Side-chain substitutions in a minibinder against a Legionella israelensis cupin domain protein

Target sequence: MRILNYFEVLKEKEQFPQGKTNINILKLFEQLPEAAFACGYLSPAGKQRKHWHKTGMDIFIIKEGEGILHTADVDKMSETASNFENHSVKAGDIYYIGTYQVHALENSSDIPLIWLNIAPISHGQSDIFFI

Starting binder sequence: GEEMKEFLEELAEDMLELMEEFMEDSPDLVDNEEEREKFLKKMKKKFPFAKVYMRVEEFEDDDDDDEGVLLQIYLEIPFSQ

Here is the predicted structure of the unmutated complex.
Amino acid sequence: MRILNYFEVLKEKEQFPQGKTNINILKLFEQLPEAAFACGYLSPAGKQRKHWHKTGMDIFIIKEGEGILHTADVDKMSETASNFENHSVKAGDIYYIGTYQVHALENSSDIPLIWLNIAPISHGQSDIFFI
Amino acid sequence: GEEMKEFLEELAEDMLELMEEFMEDSPDLVDNEEEREKFLKKMKKKFPFAKVYMRVEEFEDDDDDDEGVLLQIYLEIPFSQ
Repeated sequence: MRILNYFEVLKEKEQFPQGKTNINILKLFEQLPEAAFACGYLSPAGKQRKHWHKTGMDIFIIKEGEGILHTADVDKMSETASNFENHSVKAGDIYYIGTYQVHALENSSDIPLIWLNIAPISHGQSDIFFI
Repeated sequence: GEEMKEFLEELAEDMLELMEEFMEDSPDLVDNEEEREKFLKKMKKKFPFAKVYMRVEEFEDDDDDDEGVLLQIYLEIPFSQ
């Protein structure tokens, strides 16, 4: 799992004109036949249900707050989850979720956790699997 | 393409504006169904090319005095004809 923080990337960007920030966001949009943009608000003590997708990818941008990103791997043959991990997230973090990857945000802090999410429309409909 | 890139950049600016409005209004939106309806109507006018909807989920925590809330607003945009 790779998590970037754009405040830290901006500090380095003047020394790395090649754009270590992920310029592929625009290329990702070009490959999506349709997209859902979502803004999420998760109150203190809030948790998303753990889920995964078979196609496409999710982009998450944390705007405010801090919390825990839960991840796991899903075996393509058995469709069972393993290798559960917890990652700290905070304002400015950007990350991607690929196929067969469990993910869910949890707000373990006393302030709201707020984010932007970009994904294919199907990820909220037919291509979503809960564990 | 160059036209697709320009569209995505304008869309990204609109999404950042949506996020700022959502953040500013979210304390009211969490607790007030009428404010959620007003916000949703405003967003549907702003993004007529999209399907716009909200989801609200409530959670119990261990002491029953606090409820966790997940509030989301979605804009679904078909890029293909």

The site centred on a target strand running from Glu34 into the loop at Ser43. The 81-residue binder paired its second strand with this one and laid its first helix across target Phe37, Cys39 and Tyr41. All structures and outcomes were computed, and none was confirmed by experiment.

Each mutant was built from and compared with the baseline, the best design up to that point. Below, substituted residues belong to the binder and their contact partners to the target.

1. The first mutant had serine in place of Gly68, which grazed the Ser43 loop, and asparagine in place of Leu71, which paired with and packed against Tyr41. It was predicted to bind less avidly than the baseline. No reliable pose emerged; losing a nonpolar neighbour for the tyrosine ring may have contributed.

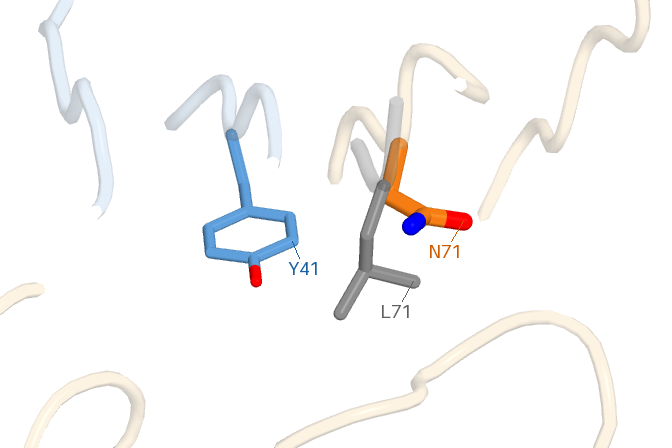
Asparagine (orange) in place of Leu71 (gray), beside target Tyr41 (blue). In every panel, a dashed line is a polar contact in that particular model; the text follows the consensus of the predictions, so the two can differ.

2. Alanine in place of Leu8, which touched Leu26, Phe29 and Glu30, accompanied tyrosine in place of Arg55, which hydrogen-bonded to the Gly124 backbone. The prediction was no change in binding. Ala8 still reached Leu26 and Phe29, while Tyr55 found no lasting partner, so the arginine's bond appeared dispensable.

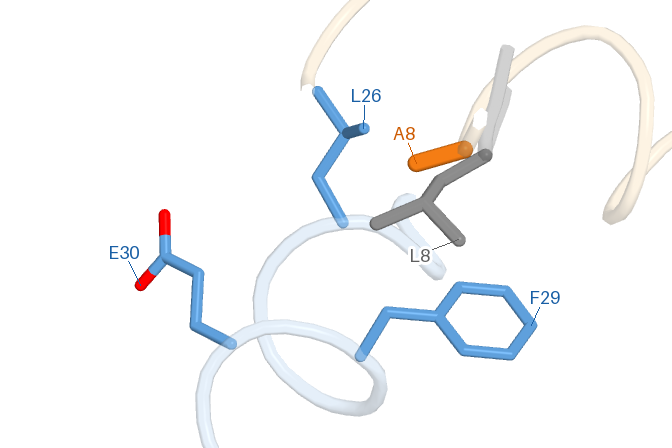
Alanine in place of Leu8, with target Leu26, Phe29 and Glu30.

3. Alanine in place of Leu11, which lay against Phe37, was paired with leucine in place of Phe59, which lay against Gly46 and Lys47. The predicted comparison with the baseline was a tie. Ala11 only brushed Phe37 and Leu59 kept Gly46, suggesting that neither position needed its full bulk.

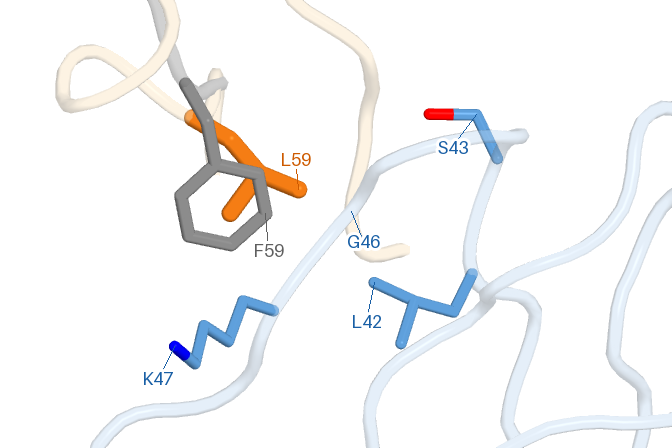
Leucine in place of Phe59, with target Leu42, Ser43, Gly46 and Lys47.

4. Tyrosine stood in place of Phe22, which covered Cys39, Gly40 and Tyr41, and glutamine in place of Leu75, whose backbone paired with Phe37. These substitutions were expected to lower binding sharply. The complex could not be modelled with confidence. Both added polar groups, which are costly to bury, and either might have been responsible.

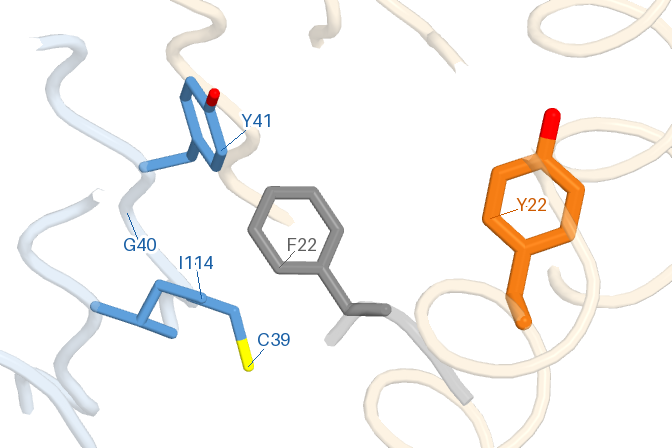
Tyrosine in place of Phe22, overlaid on the baseline pose, with target Cys39, Gly40, Tyr41 and Ile114.

5. This mutant had phenylalanine in place of Met23, which touched Lys63, Glu64 and Ile114, and methionine in place of Leu75, the partner of Phe37. It was predicted to bind much as the baseline did. Both new residues kept the old contacts, probably because they remained nonpolar, and binder Glu20 gained a salt bridge to Lys63.

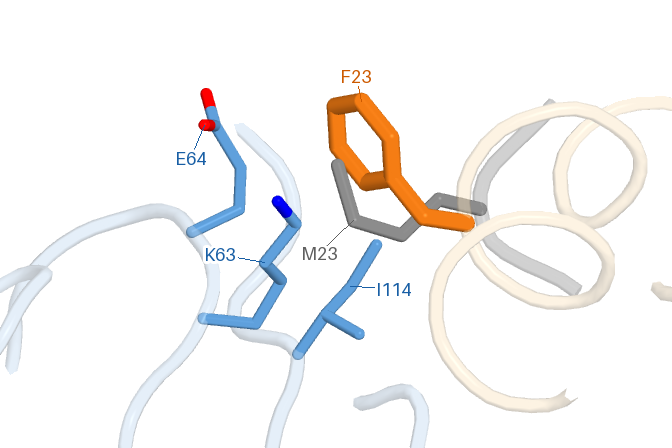
Phenylalanine in place of Met23, with target Lys63, Glu64 and Ile114.

6. Glutamine in place of Phe59, beside Gly46 and Lys47, came with tyrosine in place of Phe79, which bonded to the Pro33 backbone and covered Pro33 through Ala35. Modelled binding was essentially unchanged. Gln59 hydrogen-bonded to the backbone of Lys47, and Tyr79 to those of Phe29 and Leu32. Such bonds may merely have replaced bonds to water.

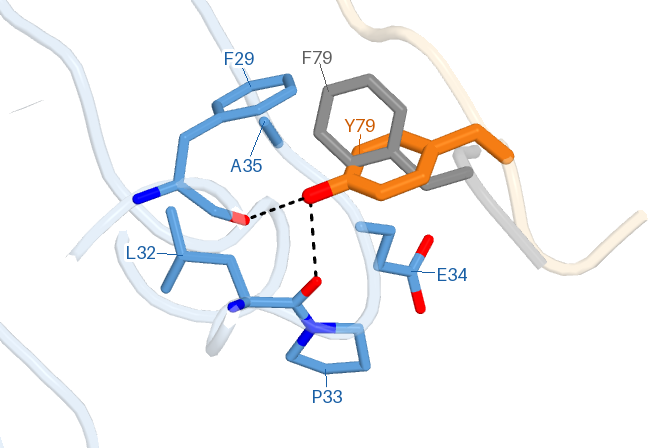
Tyrosine in place of Phe79, with target Phe29 and Leu32 through Ala35.

7. Valine in place of Lys5, which had no regular partner, joined phenylalanine in place of Leu75, opposite Phe37. Neither mutant nor baseline held a predicted advantage. Val5 grazed Leu26 and Glu30, and Phe75 added packing against Phe37, so a ring apparently fitted there without clear benefit.

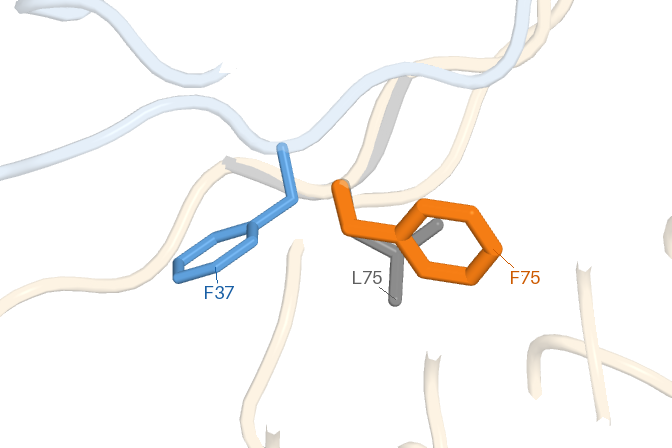
Phenylalanine in place of Leu75, with target Phe37.

8. Asparagine was put in place of Leu75, opposite Phe37, and valine in place of Glu76, which rested on Ile121. The pair was expected to lower binding. No dependable pose was found. As in mutant 4, a polar amide at position 75 may have disturbed the pairing strand, although neither substitution was tested alone.

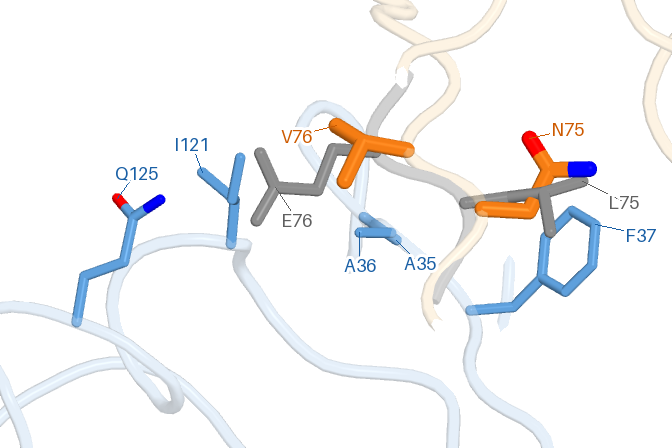
Asparagine in place of Leu75 and valine in place of Glu76, with target Ala35 through Phe37, Ile121 and Gln125.

9. The next mutant had only leucine in place of Phe79, which covered Pro33 through Ala35. It was predicted to bind more avidly and became the baseline. Leu79 kept the Pro33 backbone bond and packed against Leu32, Glu34 and Ala35, while binder Glu20 formed a salt bridge with Lys63. The smaller side chain perhaps fitted this loop more easily than a ring.

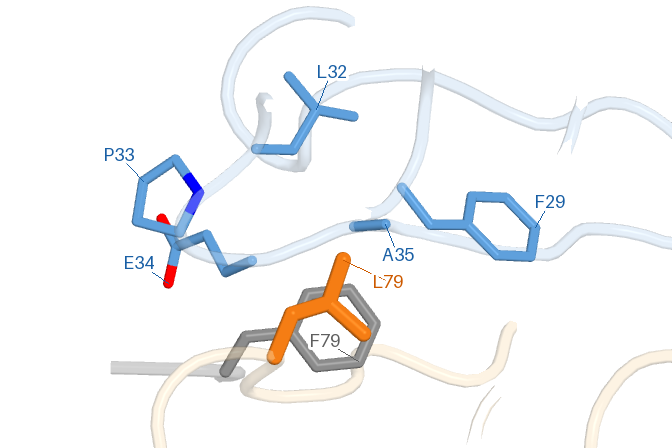
Leucine in place of Phe79, with target Phe29 and Leu32 through Ala35.

10. Aspartate in place of Glu20, the partner of Lys63, accompanied leucine in place of Phe59, then touching Leu42, Gly46 and Lys47. The result was a better predicted binder, and both substitutions were carried forward. Asp20 retained the salt bridge, while Leu59 touched only Gly46. A shorter acid has less mobility to lose on pairing, but the contacts did not explain the gain.

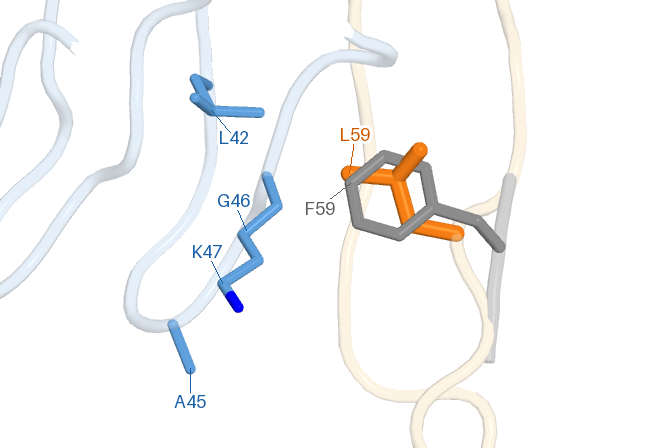
Leucine in place of Phe59, with target Leu42, Ala45, Gly46 and Lys47.

11. Aspartate stood in place of Glu76, which touched Ile121 and hydrogen-bonded to Gln125, and methionine in place of Leu79, then against Phe29, Glu34 and Ala35. The predicted advantage lay heavily with the baseline. The mutant had no trustworthy pose. Aspartate's shorter reach and poor suitability for strands were possible causes, as was methionine's flexibility.

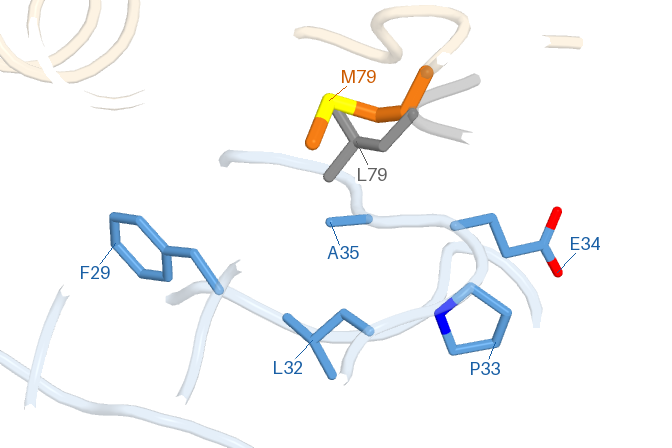
Methionine in place of Leu79, with target Phe29 and Leu32 through Ala35.

12. Methionine in place of Leu75, opposite Phe37, came with leucine in place of Ile77, which paired with Ala35 and packed against Phe37. Introducing them was expected to lower binding greatly. Both kept their contacts, but binder Asp20 lost Lys63 and binder Met15 gained Leu116 and Ile118, hinting that the helix had shifted.

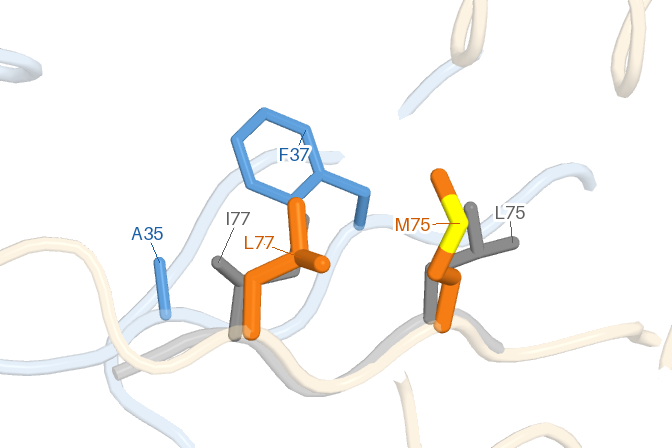
Methionine in place of Leu75 and leucine in place of Ile77, with target Ala35 and Phe37.

13. Methionine in place of Leu75, the partner of Phe37, was then tried alone. The mutant was predicted to bind far less avidly. The backbone bond survived, but the same helix contacts changed, and binder Glu9 and Glu76 lost Leu26 and Gln125, respectively. Methionine therefore sufficed for the loss here; its tolerance in mutant 5 presumably depended on the surrounding sequence.

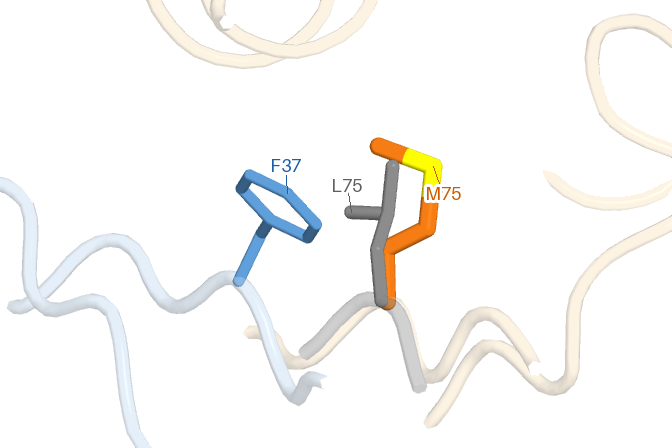
Methionine in place of Leu75, with target Phe37.

14. Threonine in place of Glu9, which touched Leu26, joined serine in place of Val69, whose backbone bonded to Ser43. The prediction was a worse binder. Ser69 kept those bonds, but Thr9 scarcely reached Leu26 and binder Ile73 lost its packing against Cys39. Removing valine, which favors strands, may have loosened the pairing.

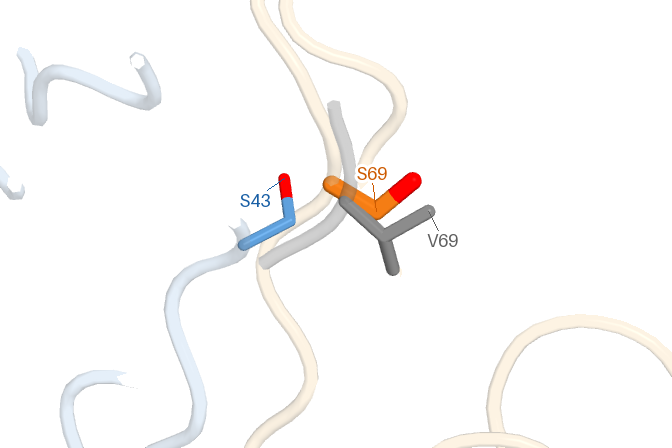
Serine in place of Val69, with target Ser43.

15. Arginine stood in place of Leu8, then against Leu26 and Phe29, and leucine in place of Met19, which touched Cys39, Lys63 and Leu116. The mutant held a large predicted advantage and became the baseline. Arg8 hydrogen-bonded to the backbone of Phe29, Glu30 and Leu32, probably capping a target helix, whose exposed carbonyls suit a positive charge. Leu19 added Trp115 to the old contacts. Either or both could have supplied the gain.

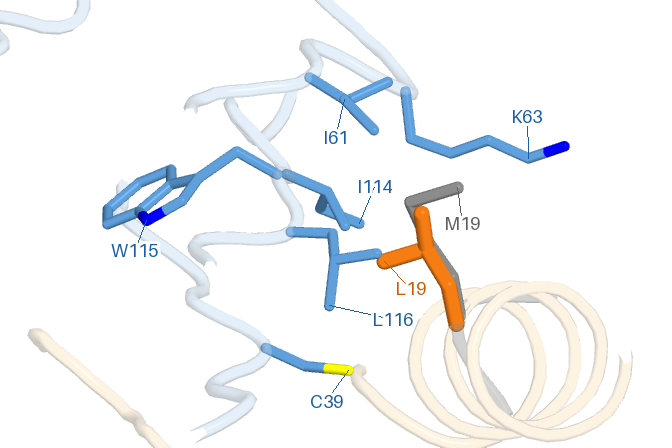
Leucine in place of Met19, with target Cys39, Ile61, Lys63 and Ile114 through Leu116.

16. Valine in place of Ser26, which touched Tyr41, accompanied methionine in place of Leu75, opposite Phe37. The pair was expected to lower binding markedly. Both kept their partners, but binder Arg8 lost its bond to Phe29 and binder Leu19 lost Trp115. Given mutant 13, methionine was the likelier cause.

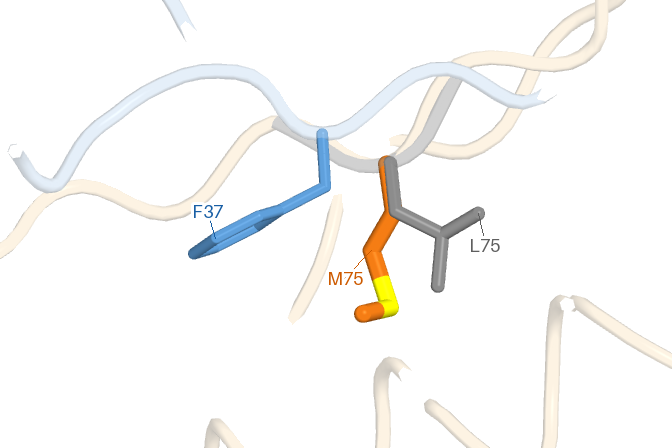
Methionine in place of Leu75, with target Phe37.

17. This mutant had threonine in place of Met23, which lay against Lys63, Glu64 and Ile114. It was predicted to bind about as avidly as the baseline. Thr23 kept Lys63 and Ile114 but not Glu64, and binder Leu19 lost Trp115. Together with mutant 5, this suggested that size mattered little at position 23.

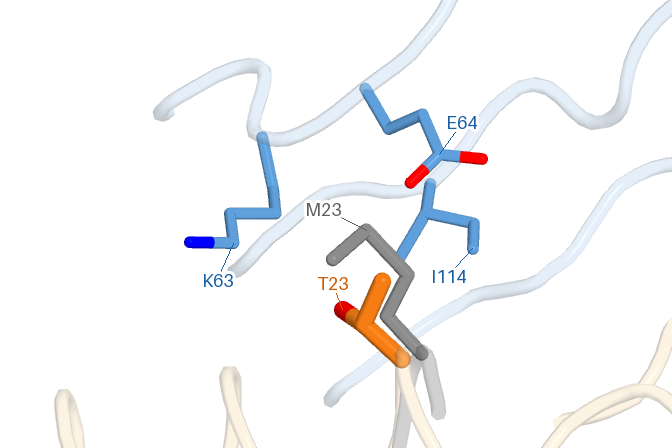
Threonine in place of Met23, with target Lys63, Glu64 and Ile114.

18. Phenylalanine was put in place of Leu19, which sat among Cys39, Lys63, Trp115 and Leu116. It gave a much worse predicted binder. The ring added Ile114, but neighbouring binder Leu18 lost Cys39. A pocket that accepted methionine and leucine was probably too tight for it.

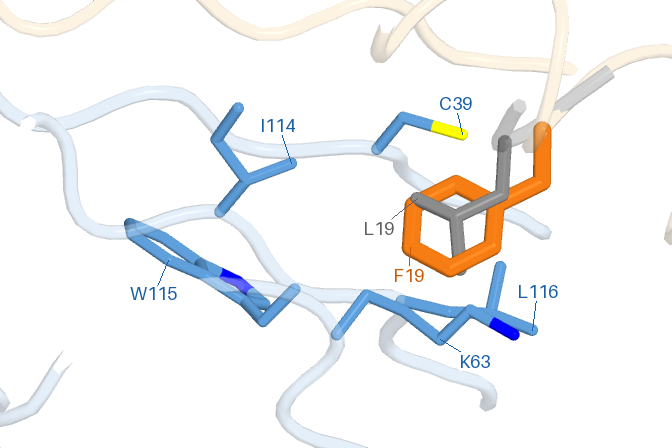
Phenylalanine in place of Leu19, with target Cys39, Lys63 and Ile114 through Leu116.

The best design was mutant 15, carrying Arg8, Leu19, Asp20, Leu59 and Leu79. Its interface was modelled with confidence, and it was predicted to bind far better than the starting binder.

Final binder sequence: GEEMKEFREELAEDMLELLDEFMEDSPDLVDNEEEREKFLKKMKKKFPFAKVYMRVEELEDDDDDDEGVLLQIYLEIPLSQ

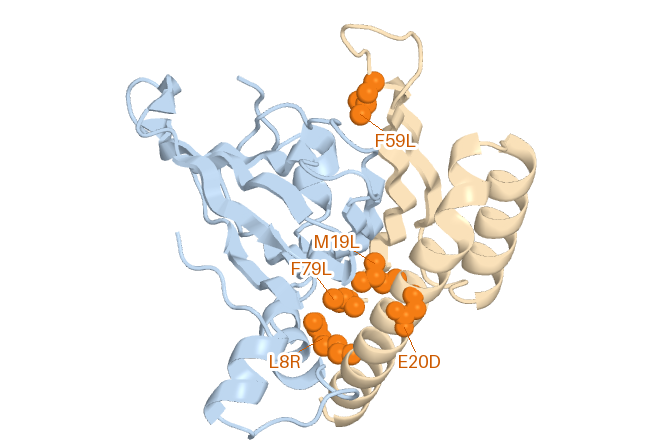
The final complex, with the target pale blue, the binder pale orange and the substituted side chains as orange spheres.

The predictions favored a binder whose residues 69 to 77 paired with the target strand and whose helix covered target Phe37, Cys39 and Tyr41 with nonpolar side chains. On the binder, they favored leucine at 75 and 79 and, as pairs, arginine at 8 with leucine at 19, and aspartate at 20 with leucine at 59. Arginine met exposed target backbone, leucine at 19 filled the pocket by target Leu116, and the acid faced target Lys63. Positions 23 and 59 were permissive.

The predictions disfavored phenylalanine at binder position 19 and, in the later baselines, methionine at 75. With less certainty, since each came with another substitution, they also argued against polar replacements at 22, 69, 71 and 75, and against shortening Glu76.